The surface this nanobody covers is a set of strands and neighbouring loops, rich in lysine and arginine, on an Arm DNA-binding domain-containing protein from Neisseria. The sequence may be just one domain of that protein.

Target: MKLNDRQIKNAKPAEKPFKLNDGKGLYLYINTSVGKLWRFDFSHNGKRKTLSIGKYPTVSLAEARQTAENARRLLASGQDPNRKSVNGKPLSVIPFGTLPPSGINTVKQD

Starting nanobody: QVQLQESGGGLVQAGGSLRLSCAASGSDFSDSEMGWYRQAPGKQREFVAISHLGETAYAGSVKGRFTISRDNAKNTVYLQMNSLEPEDTAVYYCNVEEFGEQYWGQGTQVTVSA

Predicted complex (target, then binder):
């Protein structure tokens, strides 16, 4: 069952960190020391990896879902969503309109 | 096949130190959640420490005394246990969580005598 903003806002940190899943590899990692962190688990070239998306509420649920979808599109094209752009940010977090329209490292467009 | 092998347990006097190791095989766990749990006789297994992507957390009863660390090149997680108390006596289990699957080691006995 996908998350909603009420569940996220009301989630109480516990002694042990825990995860609230949004589905398809996206989850909110809840830790008393660092708060609520968006993460995306994926596999690339047979290796299990995790993309760190950002901290709730600075990164909203909608923004976290957008980033996860960008990551899934990159994976479908054979690219590593954690691969860095020229400014050091992962390709999956680059805003849609700032990537080259047709480049060697193309993000798939609808 | 994922396998986890704990080592480093033993008998130690109160105030002493031990370092536990857990070598993992069967997958690369660099980005996976790895941690330590313990179970004393007649009690439920309890959380001790966890490490994921550079973030750590500890049970309140061990905070300040225990330190989790890992060497991803060796696919290994460690637990440094200082200032041990008799209440720390338990079987210590290594745990790895990956894509919702939980993997457990066989455990290593730690016994702290007064």
């Amino acid at each position: 069952m996908k998350l909603n903003d009420r569940q996220i806002k009301n989630a109480k940190p516990a002694e042990k960190p825990f995860k609230l899943n949004d589905g398809k590899g996206l989850y909110l990692y809840i830790n008393t020391s660092v708060g609520k962190l968006w993460r995306f688990d994926f596999s690339h070239n047979g290796k299990r990896k995790t993309l760190s998306i950002g901290k709730y509420p600075t990164v909203s649920l909608a923004e976290a879902r957008q980033t996860a979808e960008n990551a899934r599109r990159l994976l479908a094209s054979g690219q590593d969503p954690n691969r860095k752009s020229v400014n050091g940010k992962p390709l999956s977090v680059i805003p849609f309109g700032t990537l080259p329209p047709s480049g060697i490292n193309t993000v798939k467009q609808d | 096949q994922v396998q986890l092998q704990e080592s480093g347990g033993g008998l130690v006097q109160a105030g002493g130190s031990l370092r536990l190791s857990c070598a993992a095989s069967g997958s690369d766990f660099s980005d996976s959640e790895m941690g330590w749990y313990r179970q004393a006789p007649g009690k439920q297994r309890e959380f001790v420490a966890i490490s994921h992507l550079g973030e750590t957390a500890y049970a309140g009863s061990v905070k300040g005394r225990f330190t989790i660390s890992r060497d991803n090149a060796k696919n290994t997680v460690y637990l440094q246990m200082n200032s041990l108390e008799p209440e720390d006596t338990a079987v210590y289990y290594c745990n790895v969580e990956e894509f919702g699957e939980q993997y457990w080691g066989q455990g290593t006995q730690v016994t702290v005598s007064a």

All structures and binding effects here are computed, not measured. Numbering is sequential along each chain, with no antibody scheme. Mutations are always in the binder, and each mutant is compared with the template, the best design so far.

If H52E+A57S goes into the binder, is the complex predicted to be more or less stable? Less stable. In CDR2, His52 hydrogen-bonds to the target's Arg39, and Glu52 forms a salt bridge there, while Ser57 adds the target's Thr32 to its contact with Pro17. These look like gains, but backbone hydrogen bonds from the binder's Asp31 and Gly60 disappear.

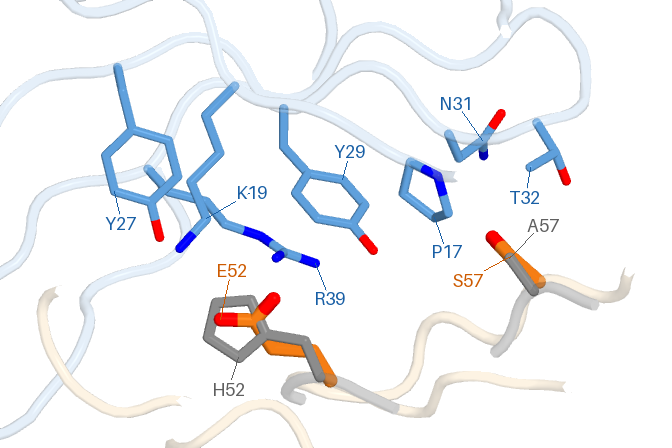
H52E+A57S near the target's Arg39, Pro17 and Thr32, with old side chains gray, new ones orange and target residues blue. Throughout, dashed lines are the polar contacts of just the one model drawn; the text counts only contacts that most of the models share.

What is the best estimate for A57S alone: does it strengthen, weaken or preserve binding? It strengthens it, by this estimate, and becomes the template. Ser57 again reaches both Pro17 and Thr32 in the target's loops. The same backbone bonds are lost, so the previous setback points to Glu52, despite its salt bridge.

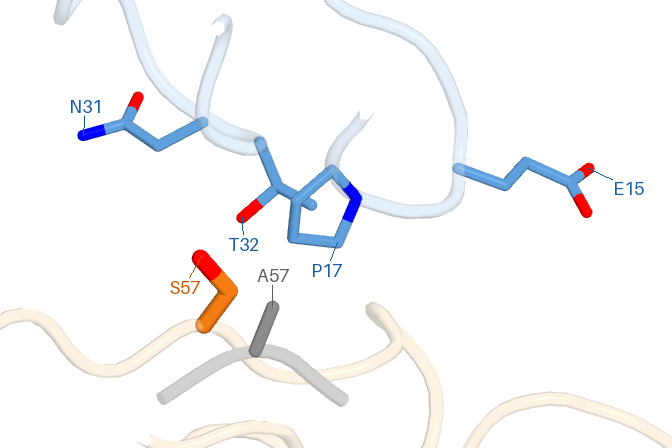
A57S beside the target's Pro17 and Thr32.

How does D31G+L53F+Y58G+E98P change binding? It erodes predicted binding severely, leaving no reliable docked structure. In the template, Asp31 hydrogen-bonds to the backbone of the target's Thr50, Leu53 rests on Arg39 and Thr50, and Glu98 pairs with Arg48. Glycine and proline could also disturb the binder's loops, but no single cause stands out.

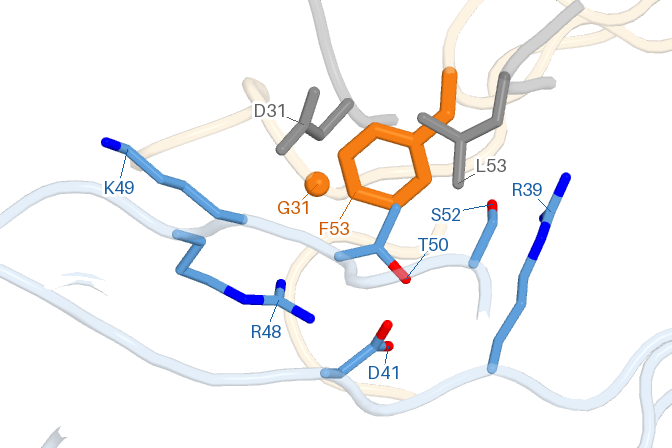
L53F and D31G near the target's Arg39, Lys49 and Thr50.

Is the D31P+E33I+E97R+E98Y mutant going to bind worse? Yes, far worse in the prediction, which cannot place it with confidence. The mutations strip acidic side chains from a basic surface, including Glu33, which hydrogen-bonds to the target's Tyr29. Arg97 puts a positive charge where Glu97 pairs with the target's Lys19, plausibly causing repulsion.

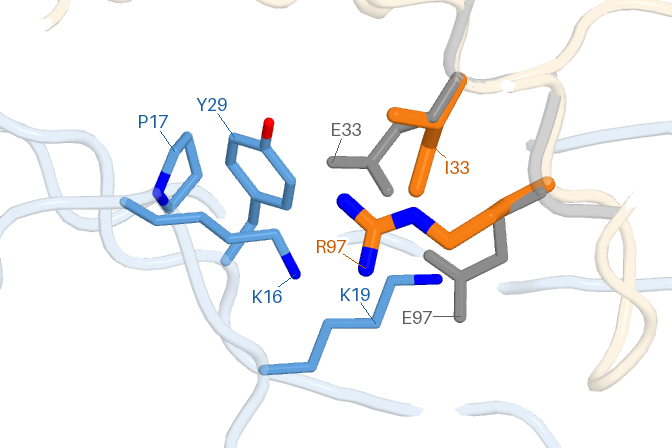
E97R and E33I overlaid on the template's pose, near the target's Lys19 and Tyr29.

Does E55F+F99K strengthen binding? No, predicted binding gets much weaker, and the pose is uncertain. The template's Glu55 touches the target's Leu37, and Phe99 in CDR3 lies against Asp41, Phe42, Arg48 and Lys49. Swapping that ring for a positive charge may be costly, though Phe55 could share the blame.

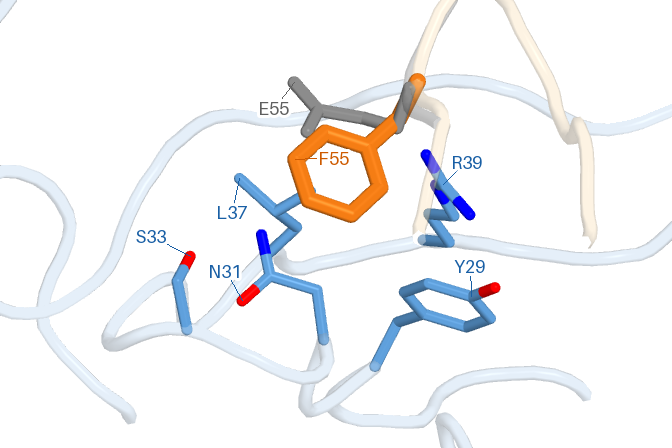
E55F overlaid on the template's pose, near the target's Asn31, Leu37 and Arg39.

With E55D+E101R, would the complex be more or less stable? More stable, as modelled, so both mutations enter the template. The shorter Asp55 keeps the target's Leu37 and adds a hydrogen bond to Asn31, while Ser57 now hydrogen-bonds to Thr32. This tighter CDR2 fit may outweigh placing Arg101 against the target's like-charged Arg48. The salt bridge to Lys19 passes from Glu97 to Glu33.

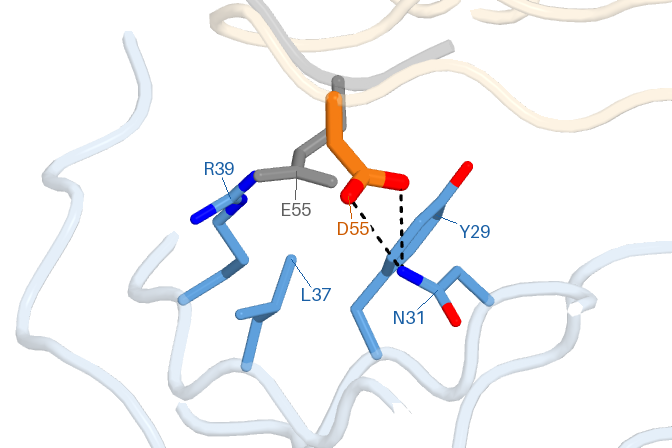
E55D beside the target's Asn31 and Leu37.

Is H52M+E97D+E98W+G100F likely to strengthen, weaken or preserve binding? Strengthen it, by this estimate, and the whole set carries forward. Met52 trades a backbone hydrogen bond for packing on the target's Tyr29 and Arg39. Asp97 takes over the Lys19 salt bridge and adds a backbone hydrogen bond.

Trp98 gives up the salt bridge to the target's Arg48, but lies against Arg48 and Lys49 and hydrogen-bonds to Thr50. Phe100 covers Lys19, Asn21 and Tyr27, where glycine makes no lasting contact. Aromatic rings suit the long stems of lysine and arginine, although the credit cannot be divided.

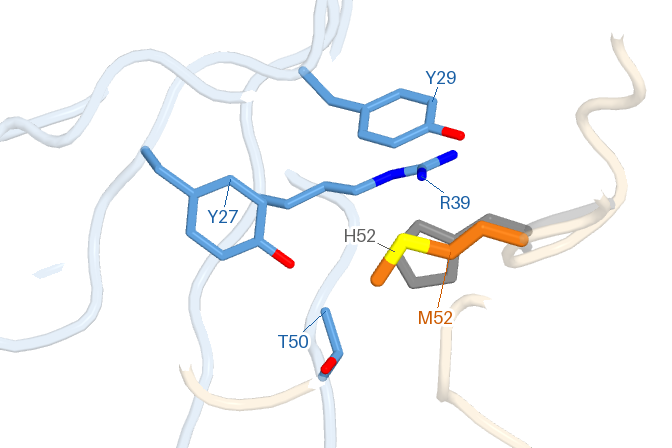
H52M among the target's Tyr27, Tyr29, Arg39 and Thr50.

What does D97Y do to binding? It erodes it sharply in the prediction, and no dependable pose emerges. Tyrosine is bulky and neutral, so it cannot reproduce Asp97's salt bridge to the target's Lys19. This lone mutation suggests that charge, compactness or both matter here.

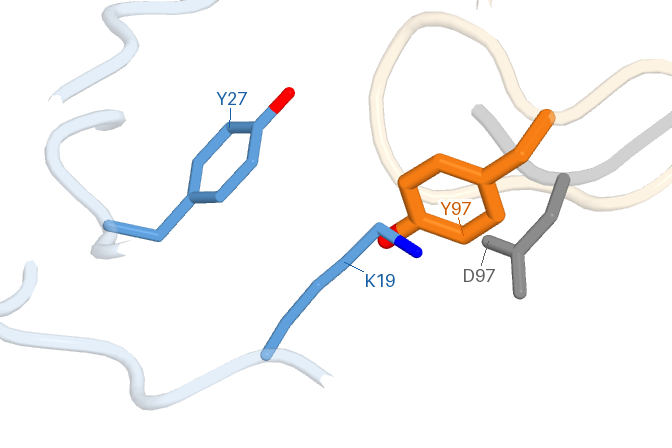
D97Y near the target's Lys19 and Tyr27.

Will D31H+E33I+M52F+D97E bind worse? Yes, it is expected to bind far worse, with no settled placement. The mutations replace the binder's links to the target's Thr50, Tyr29 and Arg39. Glu97 keeps its charge and is tolerated in earlier templates, so suspicion leans toward the other changes.

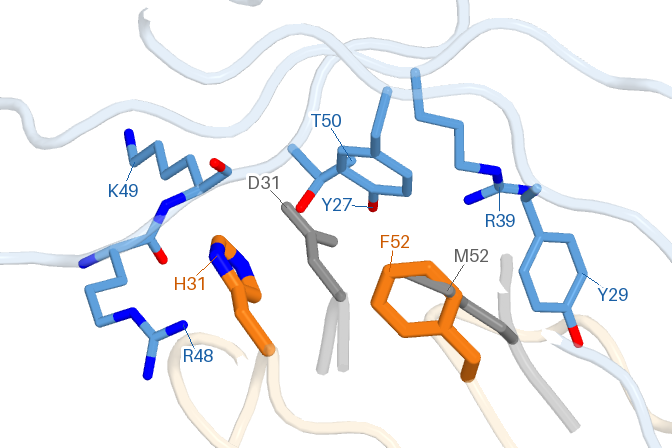
M52F and D31H near the target's Tyr29, Arg39 and Thr50.

Does M52Y strengthen binding? No, computed binding gets weaker. Tyr52 keeps the target's Tyr29 and hydrogen-bonds to Tyr27, but loses methionine's contact with Arg39. A flexible side chain may fit between these residues better than a large, rigid phenol.

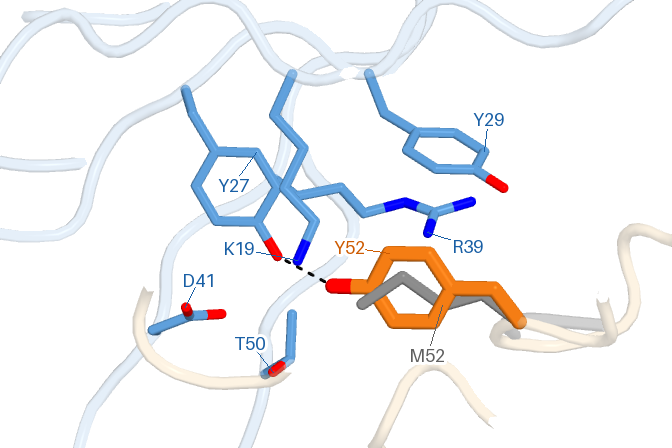
M52Y among the target's Tyr27, Tyr29 and Arg39.

If I50L+L53F+Y58F+D97P goes in, is the complex more or less stable? Much less stable by prediction, and its arrangement is unresolved. Ile50 and Leu53 normally rest on the target's Pro17 and on Arg39 and Thr50, respectively. Proline removes the charge that pairs with Lys19 and constrains the CDR3 backbone, making it a likely but unproven culprit.

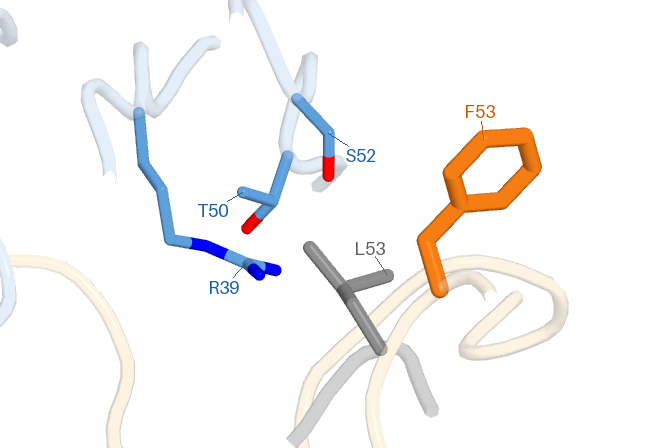
L53F near the target's Arg39, Thr50 and Ser52.

Would you estimate that T56I+R101E strengthens, weakens or preserves binding? It is estimated to strengthen it, and this mutant becomes the template. Restoring Glu101 turns a like-charge encounter with the target's Arg48 into a salt bridge, and Met52 gains contact with Thr50. Neither threonine nor isoleucine at 56 steadily touches the target, so the charge reversal is the likelier cause.

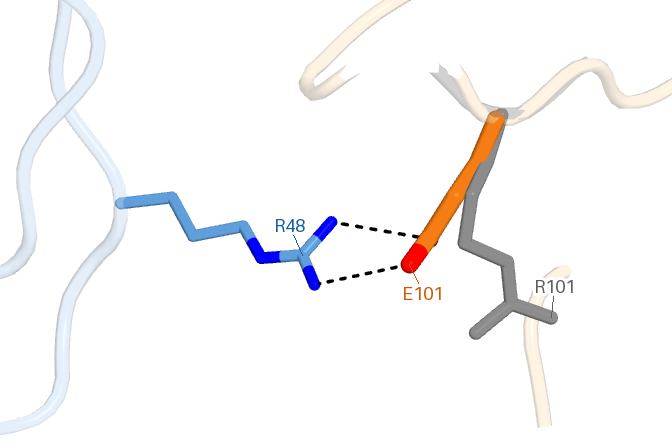
R101E beside the target's Arg48.

How does S57R+D97F+F99Y+E101D affect binding? Predicted binding falls steeply, with no trustworthy pose. Phe97 again forfeits the pairing with the target's Lys19, and Arg57 brings bulk and charge where serine hydrogen-bonds to Thr32. The contacts of Phe99 and Glu101 with the target's Arg48 are also at stake, so the causes remain entangled.

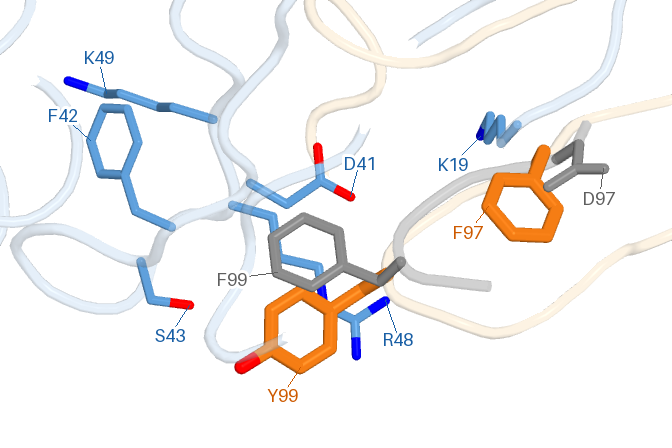
F99Y and D97F overlaid on the template's pose, near the target's Lys19, Asp41 and Arg48.

Is S57I+Y58N going to bind worse? No, about equally in the model, so the template stays. Ile57 loses the hydrogen bond to the target's Thr32 but packs against Pro17, Tyr29, Asn31 and Val34. Asp55 exchanges Asn31 for a salt bridge to Arg39, and Asn58 only grazes Glu15. The gains and losses seem to cancel.

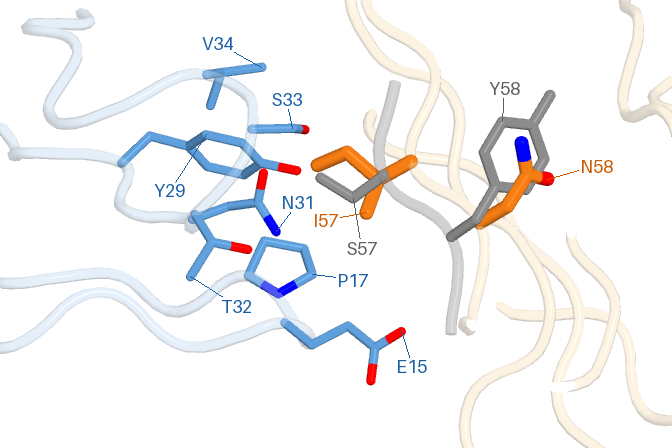
S57I+Y58N near the target's Glu15, Pro17, Thr32 and Val34.

Does E33M+D97I strengthen binding? No, it is predicted to be far weaker, without a convincing docked structure. These nonpolar side chains can supply neither Glu33's hydrogen bond to the target's Tyr29 nor Asp97's salt bridge to Lys19.

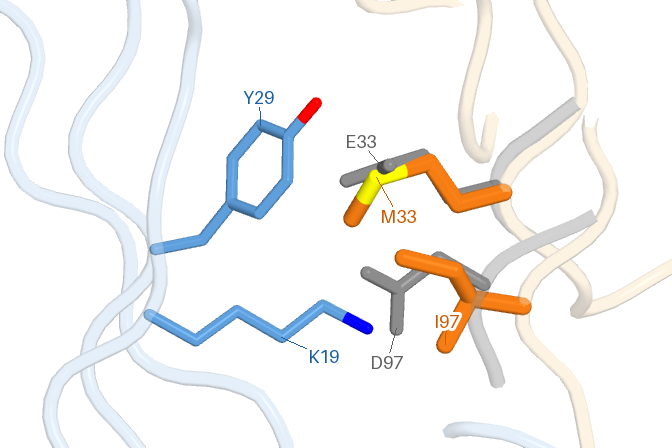
E33M+D97I overlaid on the template's pose, near the target's Lys19 and Tyr29.

Would E33W+L53D make the complex more or less stable? Much less stable, as computed. Trp33 still touches the target's Tyr29 but loses the hydrogen bond. Asp53 merely brushes Arg39 and Ser52, giving up leucine's packing on Arg39 and Thr50, and Asp55 slips off Asn31 and Leu37. An acid near arginine is apparently no sure substitute for fit, though either mutation could be responsible.

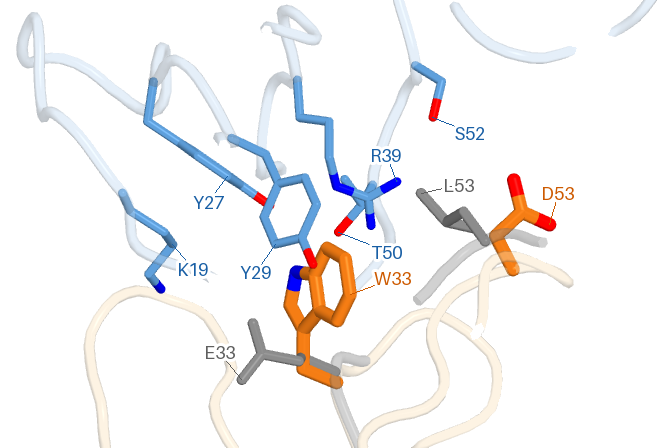
E33W+L53D near the target's Tyr29, Arg39 and Thr50.

By best estimate, does F99Y strengthen, weaken or preserve binding? It weakens it in the prediction. Tyr99 keeps the backbone hydrogen bond to the target's Asp41 but leaves Phe42 and Arg48 for Lys24 and Gly25, while Asp97 loses its backbone bond to Lys19. The added hydroxyl seems to displace the ring and unsettle CDR3.

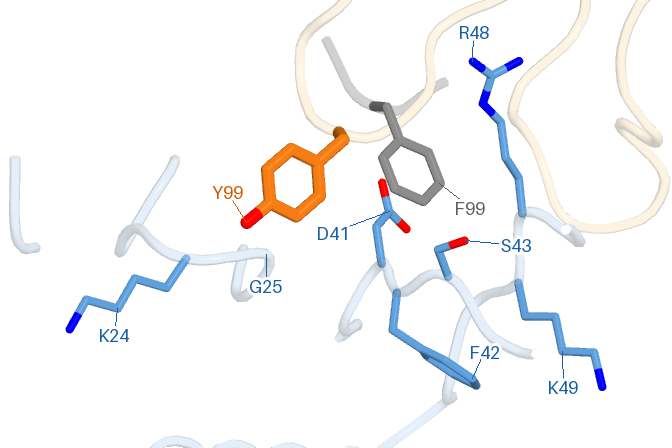
F99Y among the target's Lys24, Asp41, Phe42 and Arg48.

The best design overall carries H52M+E55D+T56I+A57S+E97D+E98W+G100F. It is predicted to bind far better than the starting nanobody, with a confidently modelled interface.

Final nanobody: QVQLQESGGGLVQAGGSLRLSCAASGSDFSDSEMGWYRQAPGKQREFVAISMLGDISYAGSVKGRFTISRDNAKNTVYLQMNSLEPEDTAVYYCNVDWFFEQYWGQGTQVTVSA

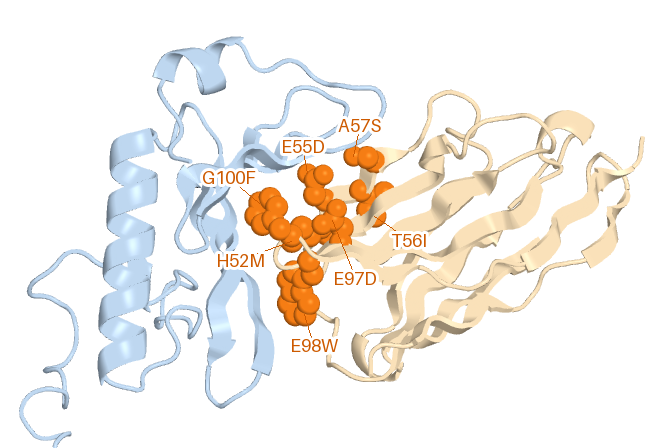
The final complex, with the target pale blue, the binder pale orange and side chains that differ from the start as orange spheres.

What does this target want from a binder? The predictions favor a CDR3 with acids flanking aromatic rings: Asp97 pairs with the target's Lys19 and Glu101 with Arg48, while Trp98, Phe99 and Phe100 cover the strands. Positions 97 and 99 have the most direct support, from single mutations.

In CDR2, they favor flexible Met52 against the target's Tyr29, aliphatic Leu53 on Arg39 and Thr50, and short, polar Asp55 and Ser57 at Asn31 and Thr32, though isoleucine at 57 is tolerated alongside Asn58. In CDR1, the binder's Asp31 and Glu33 hydrogen-bond to Thr50 and Tyr29 and seem worth keeping, although neither is changed alone. The binder's Tyr37, Phe47 and Ile50 cradle the target loop from Glu15 to Pro17.

The predictions argue against losing the acid at 97, tyrosine at 52 or 99, glutamate at 52 and, less directly, a positive charge at 101. On this basic surface, an added salt bridge appears to help only when the side chain also fits.